# Recognition of steroid delta-isomerase by a helical minibinder

A tyrosine on a loop is the landmark of this site on steroid delta-isomerase from Pseudomonadota. In the starting design, an 80-residue minibinder, both the first and second helices reached its side chain. All structures and outcomes here were computed rather than measured, so every effect on binding is a prediction.

Target sequence: MPDPKLMEAAVHAYVAAFAAGSADAVAAIYAENATVEDPIGSPVHTGREAVRAFYAESMKTGAKLTLEGPVRIAGDYAVFPFSVHLDYGGGPKRIDVIDTFRFDEANKVVEMRAFWGPSNMHGF

Starting binder: MTRAEYREELEAYITVILEFYLDVKRLKEAGAPEENIRFATAFFGFLTSQFATGLGKLEAHFSPEEVERIARRLLAELEQ

Predicted complex (target, then binder):
């Protein structure tokens, strides 16, 4: 069983990595063979380098994350609501997202799924 | 899903993509700072890349001519 305290710490590290603009910091929470599907229905990124590259691209937008409620821990899953904030002129932009993280026994994320779509986008 | 529901969802995806296309266009026309244009362009590229599979699945329920007609109508509405 992964450790709930480390699982919650990984969510905070994820948010902090965006504040720092560090794709390497995001990649560090993931297992070598991890998958990222963001949003649901998009192509899955497989392996830590593909995951790092995906986040490097997303960080070019200047996106910052804010947790919108407590992290839910159940079994080997952390599930958390957050908002994405974009600052590129033309007024504030926001995306409301829920992520799921599934952890392995080494407390690394092996599967990430992000739930959002057009109805969750505001100010665009 | 019904065809009407597929169309409604398709229109939601196209509308968001077109709104961003217009945001980038308007920033360029207004002479916005290069940094702002780069961030907006990066987000437009990211959004279209991430939505491509979902959009493609919805488009498969319609002819290319129907999709084009929908997109042109929505663009005209957004430019008003």
């Amino acid at each position: 069983m992964p450790d709930p305290k480390l699982m919650e710490a990984a969510v905070h590290a994820y948010v902090a990595a965006f504040a720092a603009g560090s794709a390497d910091a995001v990649a560090a929470i993931y297992a070598e063979n991890a998958t990222v599907e963001d949003p649901i229905g998009s192509p899955v990124h497989t392996g830590r380098e593909a995951v790092r590259a995906f986040y490097a691209e997303s960080m070019k937008t200047g996106a910052k994350l804010t947790l919108e409620g407590p992290v839910r821990i159940a079994g080997d899953y952390a599930v958390f609501p957050f908002s994405v904030h974009l600052d590129y002129g033309g007024g504030p932009k926001r995306i409301d997202v829920i992520d799921t993280f599934r952890f392995d026994e080494a407390n690394k994320v092996v599967e990430m799924r992000a739930f959002w779509g057009p109805s969750n986008m505001h100010g665009f | 899903m019904t065809r009407a529901e597929y169309r409604e969802e398709l229109e939601a995806y196209i509308t968001v993509i077109l709104e961003f296309y217009l945001d980038v266009k308007r920033l360029k026309e207004a002479g916005a700072p290069e940094e702002n244009i780069r961030f907006a362009t990066a987000f437009f590229g990211f959004l279209t890349s991430q939505f491509a599979t979902g959009l493609g699945k919805l488009e498969a329920h319609f002819s290319p001519e129907e999709v084009e007609r929908i997109a042109r109508r929505l663009l005209a509405e957004l430019e008003q």

Besides meeting that tyrosine, Tyr88, helix 1 lay along the target's Pro118, Met121 and Phe124, while helix 2 crossed its Thr61, Phe54 and Trp116. Each change was made to the working design, the best obtained up to that point.

## 1. Glu19Met

In the Glu19Met variant, predicted recognition of the target was about equal to that of the starting design. Glu19 had rested against target Phe124, whereas the methionine could not be placed reliably, leaving the tie unexplained. Glutamate was retained.

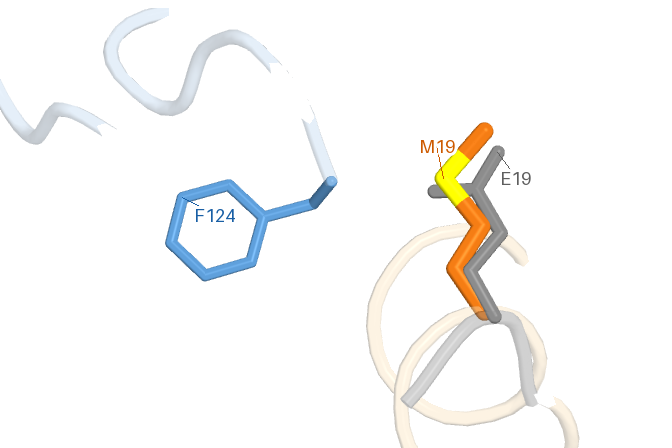
Glu19Met beside target Phe124, with the old side chain gray, the new one orange and the target's residues blue. Throughout, dashed lines are the polar contacts of just the one model drawn; the text goes by what most predictions agree on, which may be fewer bonds.

## 2. Phe20Leu

The Phe20Leu change greatly boosted predicted affinity. On helix 1, phenylalanine had touched target Tyr88, Met121 and Phe124; leucine kept only Phe124. Binder Asp23 now met Tyr88 as Phe39 left it, and Ala42 reached target Thr61. The smaller side chain may have let the helices settle more comfortably. This became the working design.

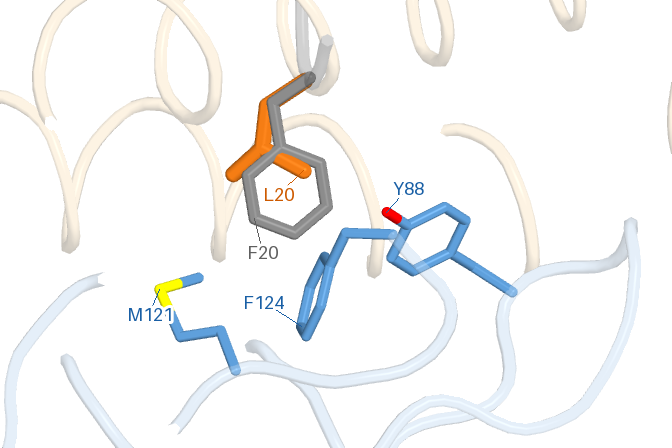
Phe20Leu among target Tyr88, Met121 and Phe124.

## 3. Glu19Met + Asp23Trp

When Glu19Met + Asp23Trp was introduced, modelled binding weakened sharply. Neither new side chain had a dependable position. Asp23 had hydrogen-bonded to target Tyr88, and since Glu19Met alone had been tolerated earlier, replacing that small polar partner with an indole was the likelier cause. The pair was dropped.

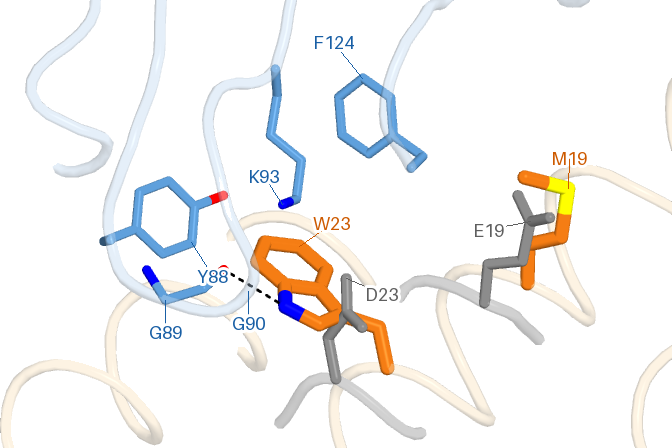
Glu19Met + Asp23Trp near target Tyr88, Lys93 and Phe124.

## 4. Asn36Phe + Ala42Asp

The Asn36Phe + Ala42Asp variant was predicted to engage the target far less strongly than the working design did. Phe36 added target Gly89 to the existing Tyr88 contact, while Asp42 kept target Lys60 but lost Thr61. Either crowding of the loop or partial burial of a carboxylate could have been responsible, and neither change was kept.

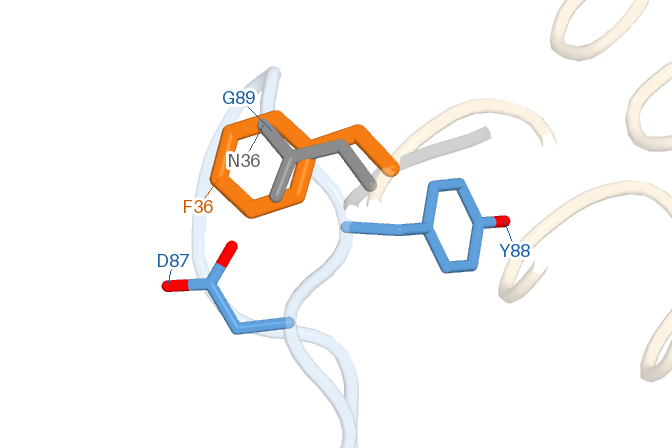
Asn36Phe beside target Asp87, Tyr88 and Gly89.

## 5. Phe51Leu + Thr53Pro

In the Phe51Leu + Thr53Pro variant, computed recognition was much poorer than in the working design. Phe51 had spanned target Pro39, Trp116, Pro118 and Met121; leucine reached only Trp116. Pro53 lay against target Pro43, which threonine had merely grazed, but proline lacks an amide hydrogen and may have distorted helix 2. The design, which did not separate these effects, was set aside.

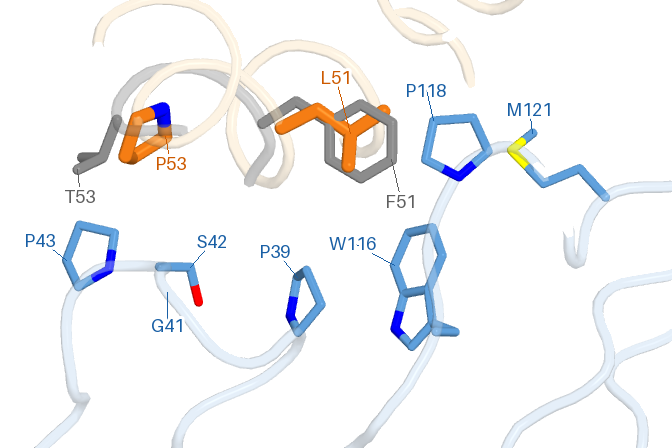
Phe51Leu + Thr53Pro with target Pro39, Pro43, Trp116, Pro118 and Met121.

## 6. Phe39Gln

The Phe39Gln change left predicted affinity essentially intact. Glutamine held target Thr61 but gave up Gly62, and binder Phe43 gained contact with target Tyr88. An aromatic ring thus seemed dispensable at position 39, although the working design stayed as it was.

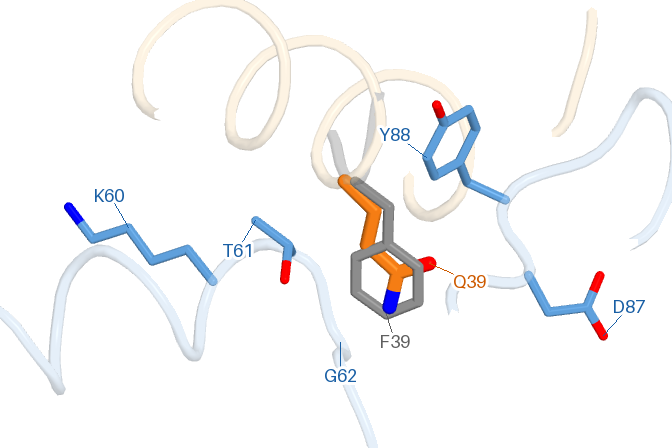
Phe39Gln near target Thr61, Gly62 and Tyr88.

## 7. Ala40Leu

With Ala40Leu introduced, binding was expected to weaken greatly. Leucine touched target Tyr88 as alanine had, but binder Asp23 lost its packing against that ring, while Asn36 gained a hydrogen bond to the tyrosine's backbone. The added bulk probably disturbed a close fit around the loop. Alanine stayed.

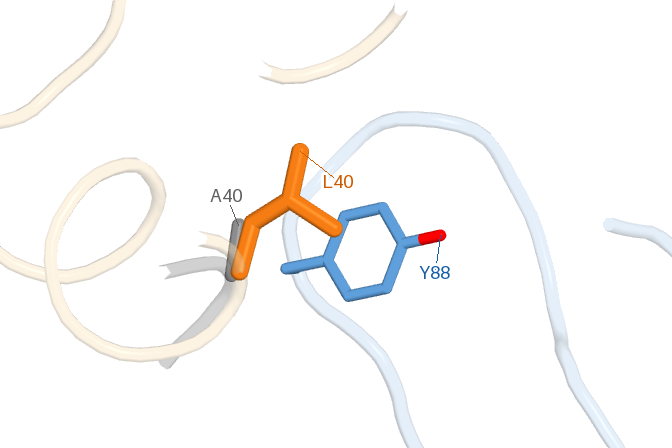
Ala40Leu against target Tyr88.

## 8. Leu27Tyr + Phe51Trp

The Leu27Tyr + Phe51Trp variant engaged the target less strongly in the model than the working design did. Trp51 kept phenylalanine's partners. Where leucine had only brushed target Tyr88, Tyr27 pressed on Tyr88 and Gly89 and hydrogen-bonded to the glycine's backbone. However, binder Asp23 lost its hold on Tyr88, and Val16 left target Pro118. These losses may have outweighed the new bond, and the pair was discarded.

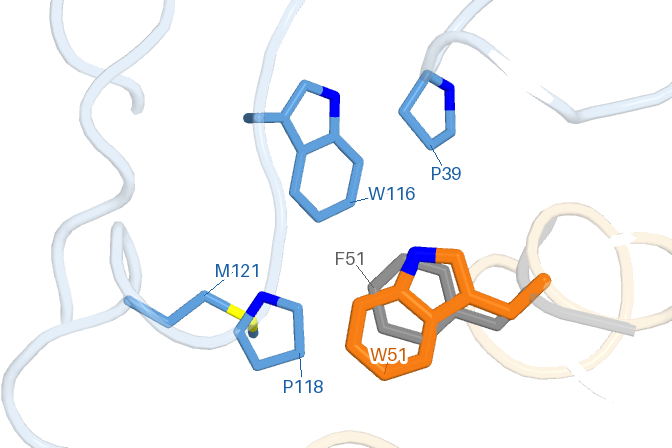
Phe51Trp among target Pro39, Trp116, Pro118 and Met121.

## 9. Phe43Ala + Phe46Ile

In the Phe43Ala + Phe46Ile variant, predicted recognition improved over the working design. Phe43, midway along helix 2, had contacted target Thr61, Leu86, Ile95, Met121 and Phe124; alanine only skimmed Thr61 and Tyr88. Ile46 preserved the packing on target Phe54 and Ser58, and binder Gln50 gained target Trp116. Removing bulk perhaps seated the helix better. Both changes were carried forward.

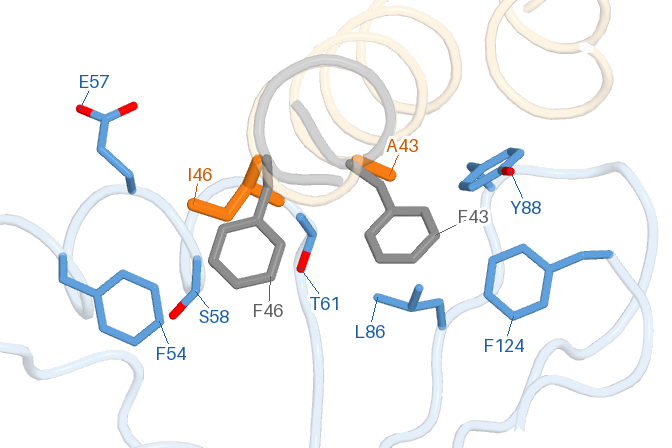
Phe43Ala + Phe46Ile with target Phe54, Ser58, Thr61, Leu86, Tyr88 and Phe124.

## 10. Ala42Leu

The Ala42Leu change severely compromised computed affinity. Leucine retained target Lys60 but lost Thr61, and binder Ile46 shifted from target Phe54 and Ser58 to Glu57. Together with the earlier aspartate, this suggested that position 42 had room for little more than a methyl group. Alanine was kept.

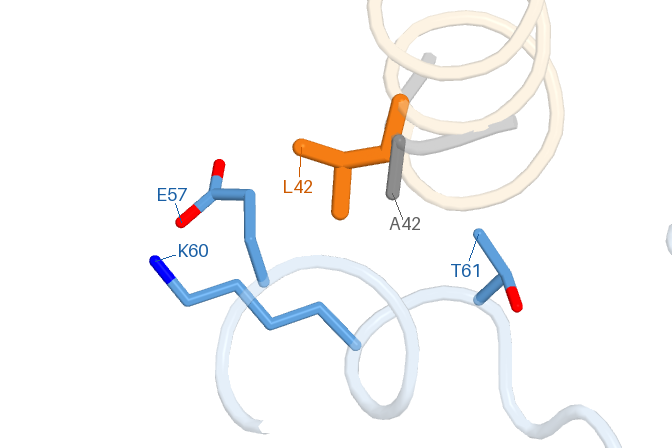
Ala42Leu beside target Glu57, Lys60 and Thr61.

## 11. Arg38Trp + Ala43Tyr

Once Arg38Trp + Ala43Tyr was introduced, predicted binding fell steeply. Arg38 had lightly touched target Lys60, as Ala43 had Thr61 and Tyr88. Neither replacement could be positioned with confidence, so the contacts offered no explanation. Both were rejected.

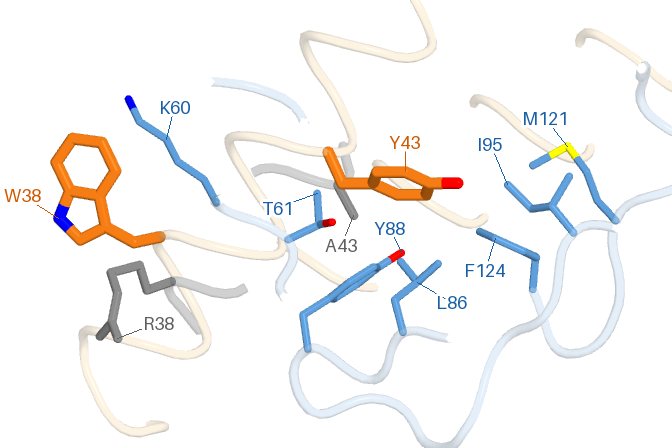
Arg38Trp + Ala43Tyr near target Lys60, Thr61, Leu86, Tyr88 and Ile95.

## 12. Phe39Lys + Phe51Leu

The Phe39Lys + Phe51Leu variant was computed to engage the target more strongly than the working design did. Lys39 kept target Thr61 and Tyr88 but released Gly62, and Leu51 again touched only Trp116. Elsewhere, binder Asp23 formed a salt bridge with target Lys93, while Leu27 settled on target Gly89 and Ala43 on Thr61.

Neither change could be credited alone, but the result pointed to proline as the likelier liability in design 5. Both entered the working design.

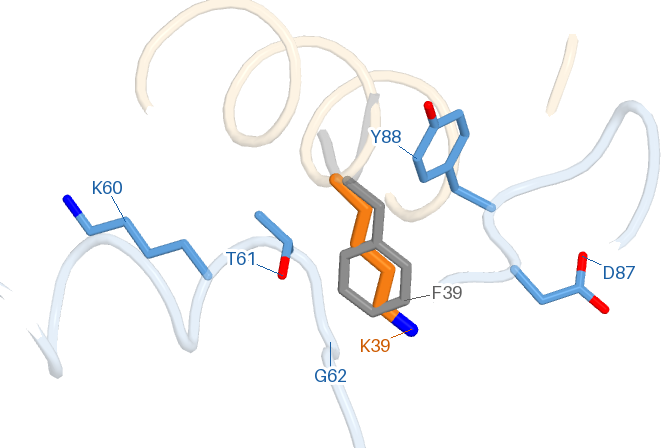
Phe39Lys near target Thr61, Gly62 and Tyr88.

## 13. Ala12Glu + Leu27Ala

In the Ala12Glu + Leu27Ala variant, modelled recognition roughly matched that of the working design. Position 12 remained at the fringe, grazing target Ser119 as well as Pro118, and Ala27 lost leucine's contact with target Gly89. Both helix 1 positions appeared peripheral, and neither change was adopted.

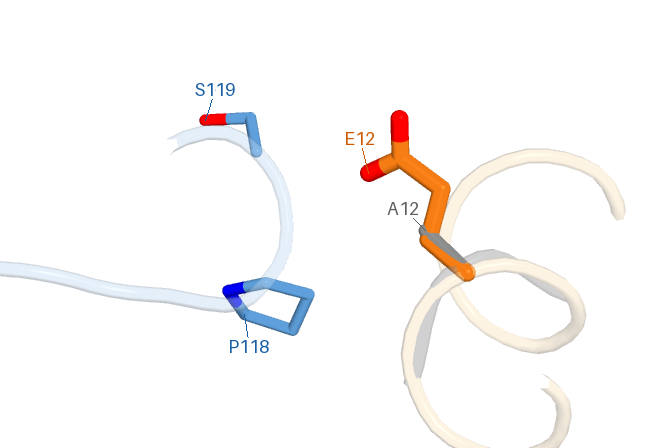
Ala12Glu beside target Pro118 and Ser119.

## 14. Lys39Ala + Leu47Tyr

The Lys39Ala + Leu47Tyr changes spared predicted affinity. Ala39 still met target Thr61 and Tyr88, suggesting that lysine's charge was not essential. Tyr47 kept target Ile95 and Phe124 but lost Trp116, and binder Ile46 slipped off target Ser58. With no net gain, the working design stood.

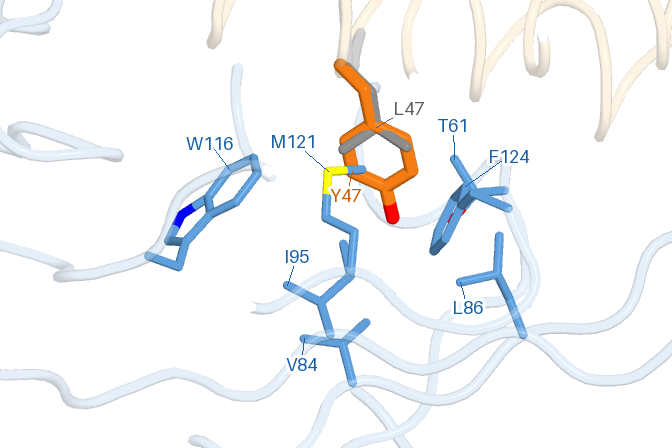
Leu47Tyr among target Ile95, Trp116, Met121 and Phe124.

## 15. Arg3Lys + Ile46Phe

With Arg3Lys + Ile46Phe introduced, binding was expected to stay about the same. Neither residue at position 3 made a lasting target contact. Phe46 added target Glu57 to Phe54 and Ser58, while binder Leu47 lost target Trp116 and Gln50 lost Phe54. Tolerance of the restored ring suggested that Phe43Ala had supplied the gain in design 9. The pair was not retained.

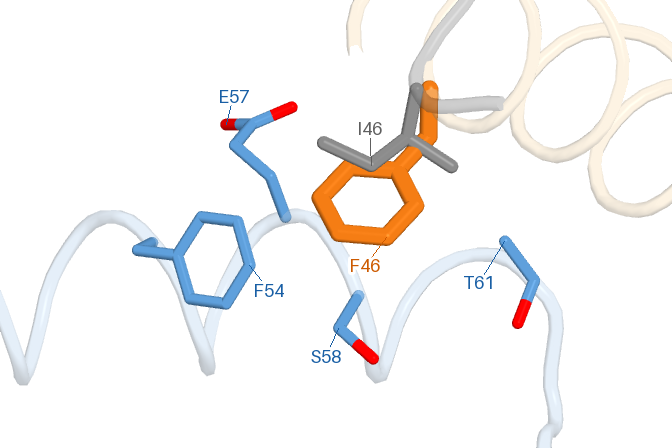
Ile46Phe against target Phe54, Glu57, Ser58 and Thr61.

## 16. Val16Glu + Gln50Val

The Val16Glu + Gln50Val variant was predicted to engage the target much less strongly than the working design did. Val50 still lay against target Pro39, Phe54 and Trp116 but could not reproduce glutamine's hydrogen bonds to the backbone and side chain of target Asp38. Glu16 placed a charge against valine's nonpolar partners, target Pro118 and Met121. Either could have been costly, and both were dropped.

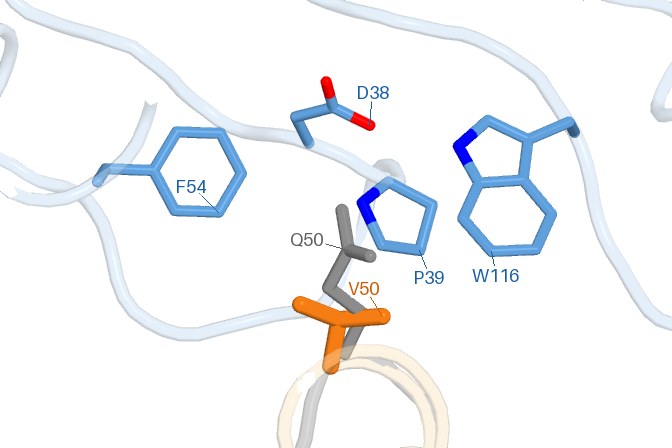
Gln50Val with target Asp38, Pro39, Phe54 and Trp116.

## What the target asked of a binder

Design 12 was the best overall, with predicted binding far better than that of the start and a confidently modelled interface. It carried Phe20Leu + Phe39Lys + Phe43Ala + Phe46Ile + Phe51Leu.

Final binder: MTRAEYREELEAYITVILELYLDVKRLKEAGAPEENIRKATAAFGILTSQLATGLGKLEAHFSPEEVERIARRLLAELEQ

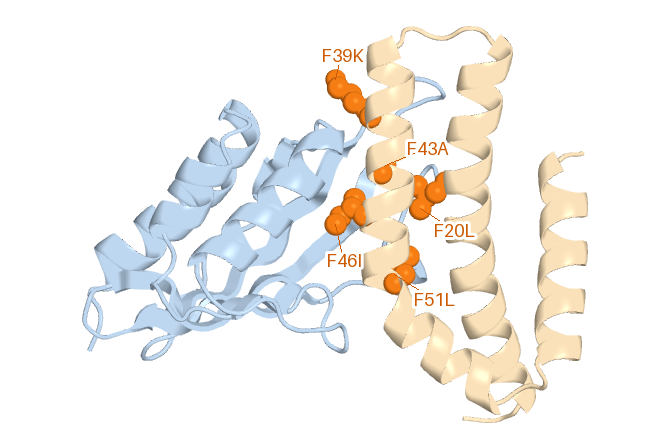
The final complex, with the target pale blue, the binder pale orange and the side chains that differ from the start as orange spheres.

The predictions favored two polar anchors on the binder: Asp23, paired with target Tyr88 and Lys93, and Gln50, hydrogen-bonded to target Asp38. Around them they favored moderate nonpolar side chains, with Val16 on target Pro118 and Met121, Leu20 on Phe124, and Leu47 and Leu51 on Trp116. Alanine was preferred at binder positions 40 and 42, and probably 43, where helix 2 passed target Tyr88 and Thr61. Position 46 accepted isoleucine or phenylalanine, and position 39 tolerated varied chemistry.

The predictions argued against enlarging those alanines or keeping phenylalanine at position 20. On the less direct evidence of paired changes, they also disfavored removing either polar anchor, placing a charge at position 16 or a ring at 36, and putting proline in helix 2. Fit appeared to matter more than reach, since every predicted gain came with phenylalanine giving way to a less bulky side chain.